Q: The starting design is a 67-residue minibinder: DDDDDYEASPRFLQFMASIFYPALAASDGGADDEEQFEIFKRAAADNGYTFYSEELLRVIFRQVKEQ
Its target is a bacterial peroxidase-related enzyme: MSFFSRLPGDAGVRHAMALNKPAGRALVQLHTAVMRQPSQLSAGERELIAAYVSGLNACRYCHGVHSVTAETFGVDPALLTRMIDDLERSGLGDKWLSLMAYVRKLTLSSSRLVAADAQAVLAAGWDEQALHDAIAVVCLFNFMNRFADGHGIKGESSVFVARGKALMEGGYDPLLETLAD

In silico complex, binder last:
């Protein structure tokens, strides 16, 4: 059950977004722009970042939904589990390990980022636009992790499966219809 | 080896098999294990599986063949 009597007992983030529909619509539009617009990072790769950030922050709802979404884009759930446990020994290739190390530091210790951290990502073969796109995903999901947790939104596996499939098939824009008016 | 304790999920192994075995069948017959791994690696890359180290892909490849 969420912290809000106005929300359903099995509320998702879309219900919390409806508490301020103009803000909710803006959040959905931001998700589409960050997670689905053309990028060097595929939609599945951005969903992997979202699920990883959400796992680091222990956000049950966002980790649950975006783990399923990443899986439907072809990410092995076993990889994500290992990344959360021990990123350096997860089995990621070196290029992706460099990016995910930046993702982790930005999530857990953002004020401690230094130029050398960004240079390590670029030296591994990423360009500045790709790093920007990853940063945007990290920031969006740090926002959404707190948004969901702050409302007491937890969810259950059946909700995660349904939402994850919907996000893979149709992206985020279908949520705009639930926030009309 | 750390990657030897990786247990790929069953649904993921089924998907990897579904892209690997057609690619194997399209090759000339008689591919040895190393040639088969190169076909597997190519099929994975063609389907966007760029996250994995080569070492981990080899573990997944073995698990695909064992099922």
How do they fit together?

A: The binder's Asp2, Asp3 and Asp5 form salt bridges with target Arg89 or Arg82, while its Tyr6, Ser9 and Phe12 gather around target Asp76. In a later binder loop, Phe51 rests against target Glu45, Leu48, Val75 and Trp96, and the backbone hydrogen-bonds to target Gly91 and Gly93. Every structure and effect on binding here is computed rather than measured.

Q: Is the Asp2→Gly variant predicted to bind better?

A: No, it is predicted to be comparable. Glycine gives up the salt bridge to target Arg89 and a backbone hydrogen bond to target Arg82, suggesting that these links near the binder's tip matter little. The starting design remains the current lead.

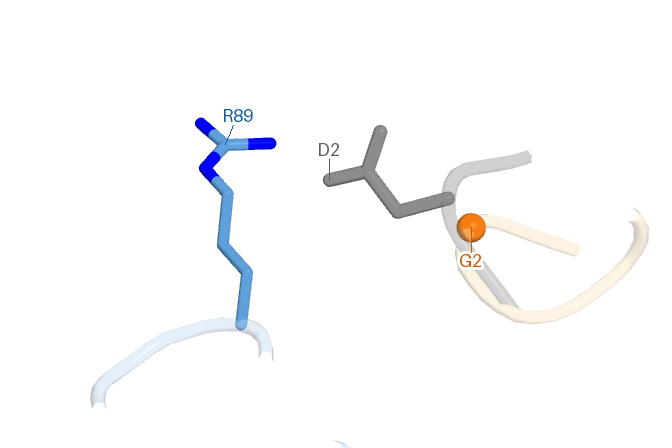
Asp2→Gly, with the old side chain in gray, the new residue in orange and target Arg89 in blue. Throughout, dashed lines are the polar contacts of just the one model drawn; the text counts only contacts that most of the models share.

Q: Could Asp3→Phe boost affinity?

A: Yes, it likely does. This loop position trades a salt bridge with target Arg82 for packing against target Arg82, Ser90 and Gly91. A ring covering that surface may be worth more than a charge pair competing with water. This variant becomes the current lead.

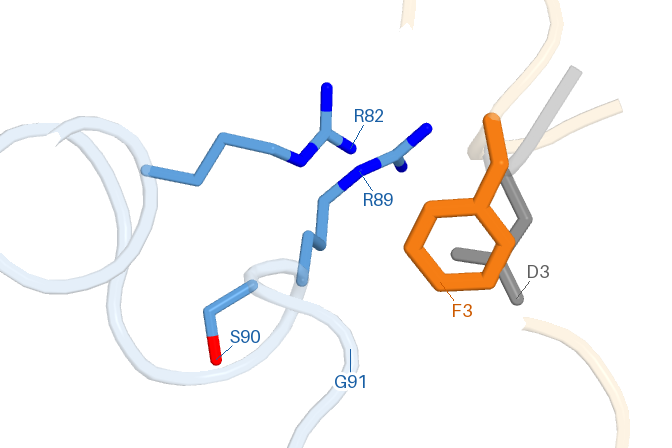
Asp3→Phe beside target Arg82, Arg89, Ser90 and Gly91.

Q: With Phe12→Arg, would the binder hold on more firmly?

A: No, far less firmly, by prediction. In the binder's first helix, Phe12 lies against target Gly74 and Asp76. Arginine keeps those contacts and hydrogen-bonds to Gly74's backbone, but binder Tyr6 and Tyr49 lose bonds to the target backbone. A long, charged side chain may unsettle its neighbours, and Phe12 stays.

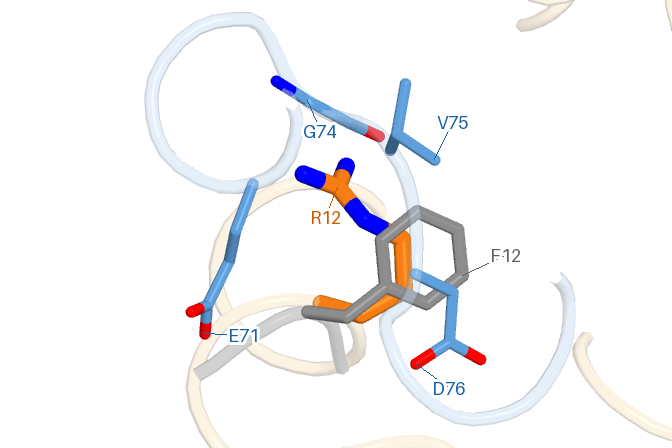
Phe12→Arg beside target Glu71, Gly74, Val75 and Asp76.

Q: Would Phe12→Trp make binding worse or better?

A: Worse, in the model. Tryptophan adds contact with target Val75 and a hydrogen bond to target Gly74's backbone, yet binder Phe3 slips off target Arg82 and Ser90. The larger ring may gain locally at a cost elsewhere, and it is not kept.

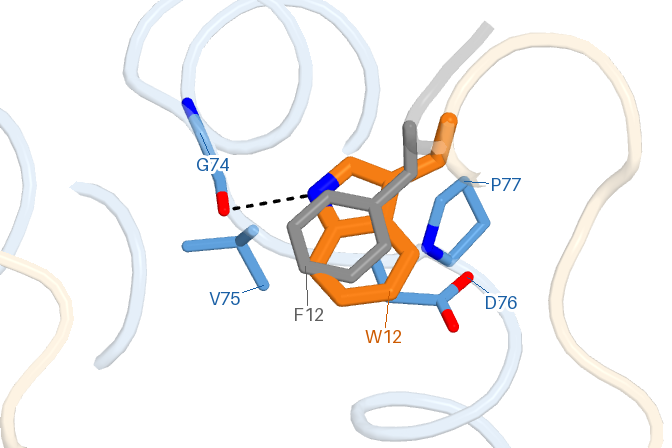
Phe12→Trp beside target Gly74, Val75, Asp76 and Pro77.

Q: Is Phe51→Tyr expected to enhance or reduce affinity?

A: It is expected to do neither. Either ring at this loop position touches target Glu45, Leu79, Leu92 and Trp96, and the added hydroxyl finds no hydrogen-bond partner on the target. The current lead is unchanged.

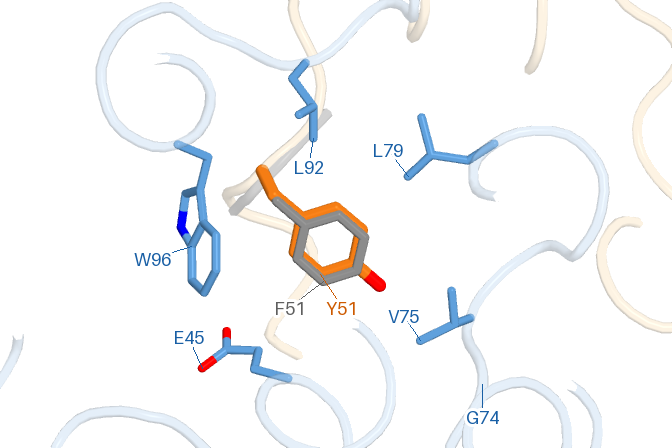
Phe51→Tyr among target Glu45, Leu79, Leu92 and Trp96.

Q: Is the Phe51→Met variant predicted to be the better binder?

A: Yes, it is predicted to be better. Methionine preserves the ring's contacts and the backbone bond to target Gly93, and also reaches target Leu48. A flexible chain plausibly fits this largely hydrophobic patch more closely than a rigid ring. Met51 joins the current lead.

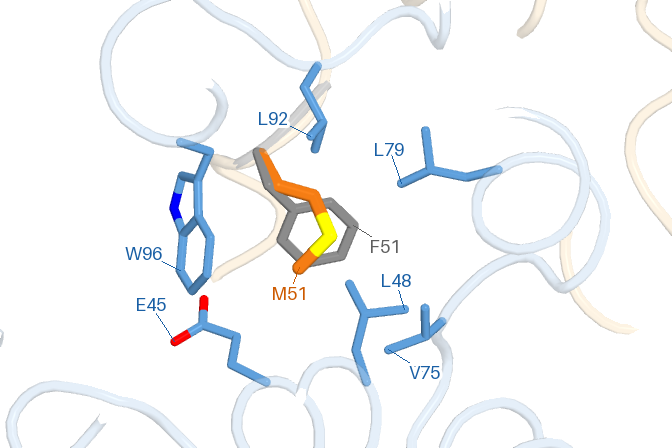
Phe51→Met among target Glu45, Leu48, Leu79, Leu92 and Trp96.

Q: Could Asp5→Gln, Tyr6→Pro, Ser53→Pro and Leu56→His together strengthen binding?

A: No, they are predicted to weaken it greatly, and are dropped. In the current lead, Asp5 pairs with target Arg82, Tyr6 bonds to target Asp76, and Ser53 and Leu56 meet target Gly91. The variant cannot be placed reliably, so its contacts are unknown. Proline lacks both a hydroxyl and a backbone NH, which might matter, but no single edit can be blamed.

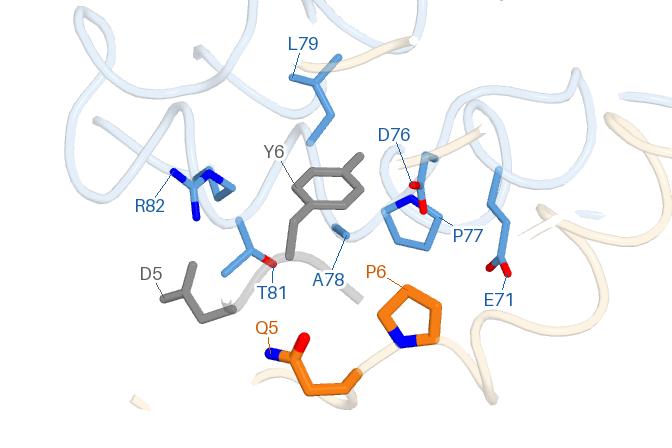
Tyr6→Pro and Asp5→Gln, with the variant laid onto the earlier design's pose, near target Asp76, Ala78, Leu79 and Arg82.

Q: Would Tyr6→Phe alone give a firmer hold?

A: No, the predicted hold is far weaker. The ring still meets target Ala78 and Arg82, but the hydrogen bonds to target Asp76 and Leu79's backbone vanish. Binder Tyr52 also loses its grip on Asp76. The hydroxyl appears to anchor this region, and Tyr6 stays.

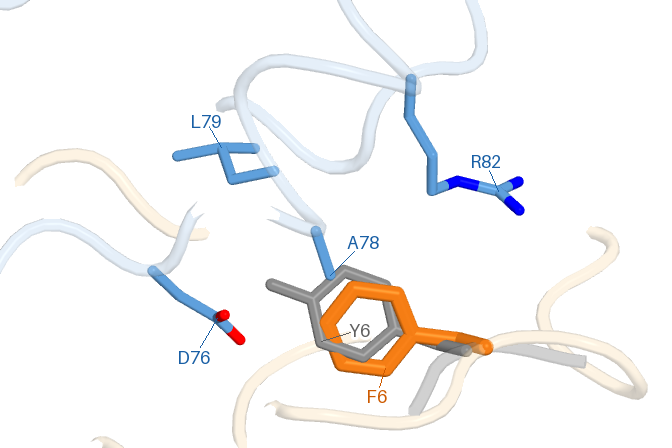
Tyr6→Phe beside target Asp76, Ala78, Leu79 and Arg82.

Q: Would combining Phe3→Ser, Ser9→His, Tyr49→Ser and Met51→Tyr make binding worse or better?

A: Worse, as modelled. Ser3 loses the ring's packing, Ser49 only grazes target Gly74, and Tyr51 lacks methionine's contact with target Leu92, while His9 keeps serine's contacts. Lost packing is a plausible cause, though the edits' effects cannot be separated. None is kept.

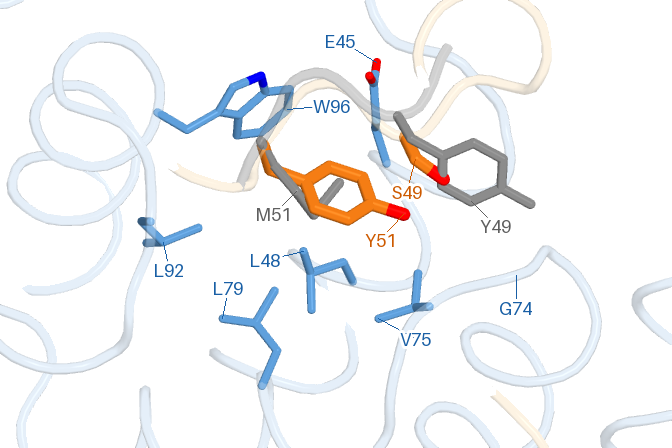
Met51→Tyr and Tyr49→Ser near target Glu45, Leu48, Gly74, Leu92 and Trp96.

Q: Is Phe15→Ile expected to raise or lower affinity?

A: It is expected to raise it. This first-helix position largely withdraws from target Gly74, while binder Arg11 gains hydrogen bonds to the backbone of target Glu71 and Thr72. Isoleucine's own contacts don't explain the gain, but its smaller size may let the helix settle better. Ile15 enters the current lead.

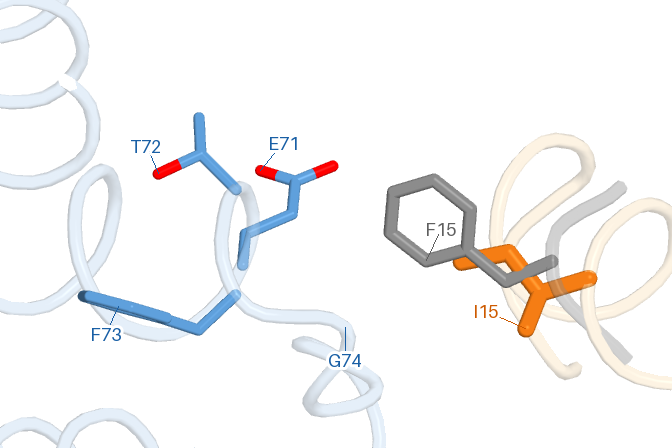
Phe15→Ile beside target Glu71, Thr72, Phe73 and Gly74.

Q: Is the Asp2→Glu variant predicted to bind better?

A: No, the prediction is about level. Glutamate retains the backbone bond to target Arg82 but loses the salt bridge to target Arg89, which again looks dispensable. The current lead stands.

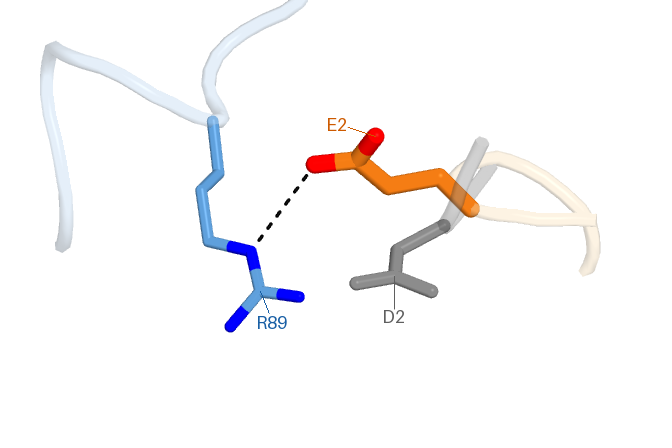
Asp2→Glu near target Arg89.

Q: Could Asp28→Ser boost binding?

A: No, computed binding stays about the same. Neither residue at this loop position makes lasting contact with the target, and the edit is set aside.

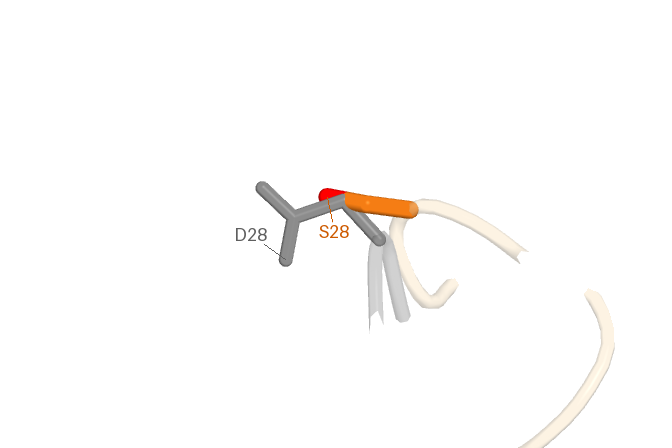
Asp28→Ser, with no target residue close enough to draw.

Q: With Arg11→His, Phe12→Met, Gly48→Tyr and Met51→Tyr, would the binder grip more firmly?

A: No, it is predicted to grip far less firmly. His11 keeps a bond to target Glu71's backbone but loses target Thr72. Met12 still touches target Asp76, Tyr48 only brushes target Glu45, and Tyr51 occupies methionine's patch. These modest changes don't readily explain so large a drop, and the set is discarded.

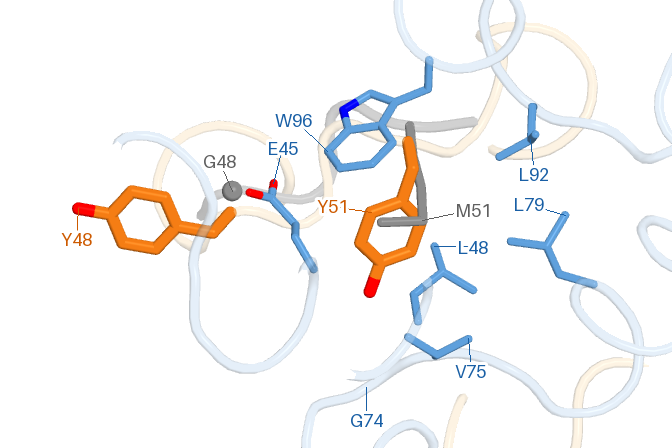
Met51→Tyr and Gly48→Tyr near target Glu45, Leu48, Val75, Leu79 and Trp96.

Q: Would Asp2→Glu, Glu7→Lys, Asp28→Ser and Tyr49→Leu together leave binding worse or better?

A: Better, by prediction, and all four enter the current lead. In the later loop, Leu49 sits against target Gly74, which tyrosine was only skimming, and binder Ser9 gains a hydrogen bond to target Glu71. Lys7, like the glutamate before it, hardly reaches target Ala78. Glu2 and Ser28 are each neutral alone, which points to Leu49, Lys7 or the combination.

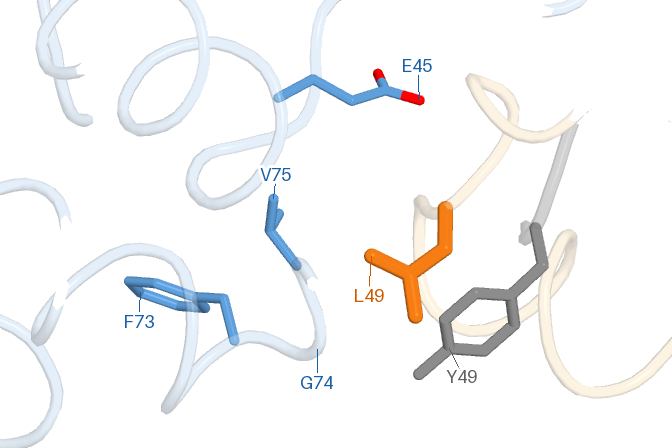
Tyr49→Leu beside target Glu45, Phe73, Gly74 and Val75.

Q: Is Thr50→Ser expected to enhance or reduce affinity?

A: Neither is expected. Serine preserves this loop residue's hydrogen bonds to target Glu45 and Trp96, so threonine's methyl group seems unimportant. The current lead keeps Thr50.

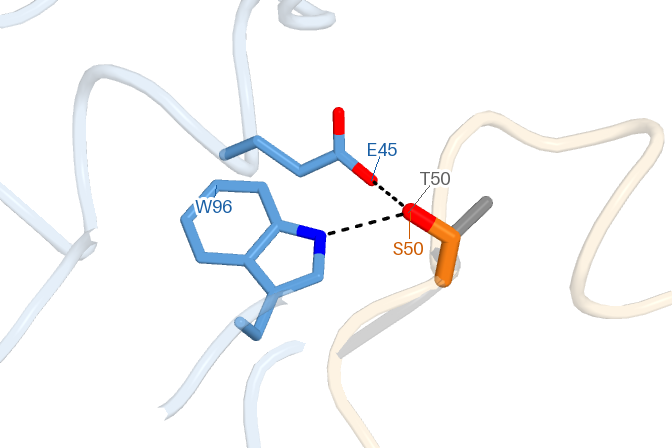
Thr50→Ser beside target Glu45 and Trp96.

Q: Is the variant with Glu2→Asp, Ala8→Val, Phe12→Val and Ile15→Val predicted to be better?

A: No, it is predicted to be comparable. Asp2 regains the salt bridge to target Arg89, while binder Asp5 loses its own to target Arg82. Val8 stays peripheral, Val12 loses target Val75, and Val15 touches target Gly74 instead of Glu71 and Thr72. Gains and losses may cancel, and the current lead stands.

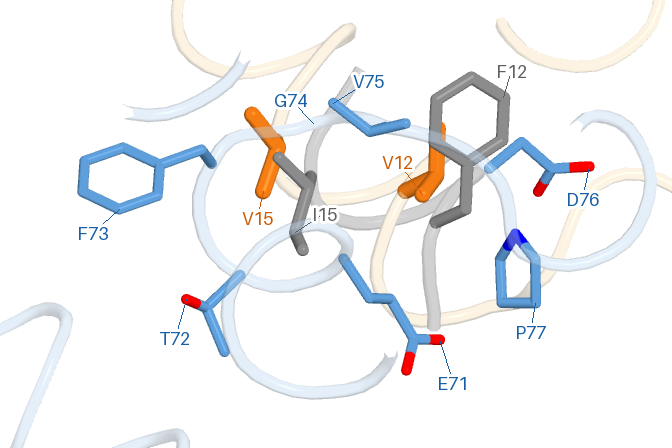
Phe12→Val and Ile15→Val beside the target stretch from Glu71 to Pro77.

Q: Which design comes out best overall?

A: The one carrying Asp2→Glu, Asp3→Phe, Glu7→Lys, Phe15→Ile, Asp28→Ser, Tyr49→Leu and Phe51→Met. Its interface is confidently modelled, and it is predicted to bind far better than the start: DEFDDYKASPRFLQIMASIFYPALAASSGGADDEEQFEIFKRAAADNGLTMYSEELLRVIFRQVKEQ

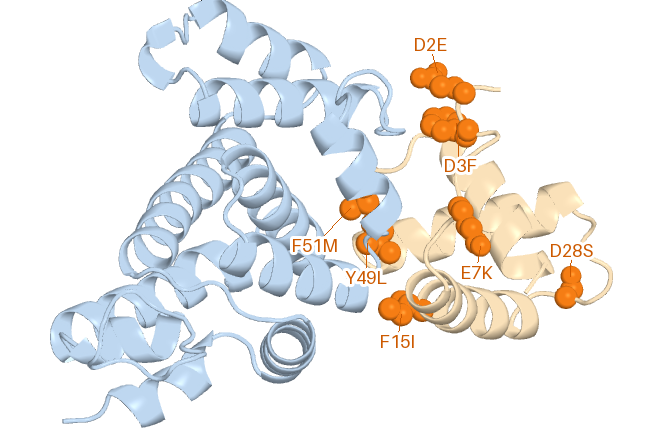
The final complex, with the target pale blue, the binder pale orange and side chains that differ from the start as orange spheres.

Q: What does this target want from a binder?

A: The predictions favor nonpolar packing around well-placed hydrogen bonds. On the binder, that means tyrosine at position 6 to bond with target Asp76 and Leu79's backbone, phenylalanine at 3 against target Arg82 and Gly91, and flexible methionine at 51 against target Leu48, Leu92 and Trp96. They favor isoleucine over phenylalanine at 15, and leucine at 49 belongs to a favorable combination. Threonine or serine serves at 50, while the backbone at 51 and 53 pairs with target Gly93 and Gly91.

They disfavor removing the Tyr6 hydroxyl, placing arginine or tryptophan at 12, and the combination with prolines at 6 and 53. Binder positions 2 and 28 tolerate the substitutions tried. An added contact deserves caution when, as at position 12, it comes with losses elsewhere in the interface.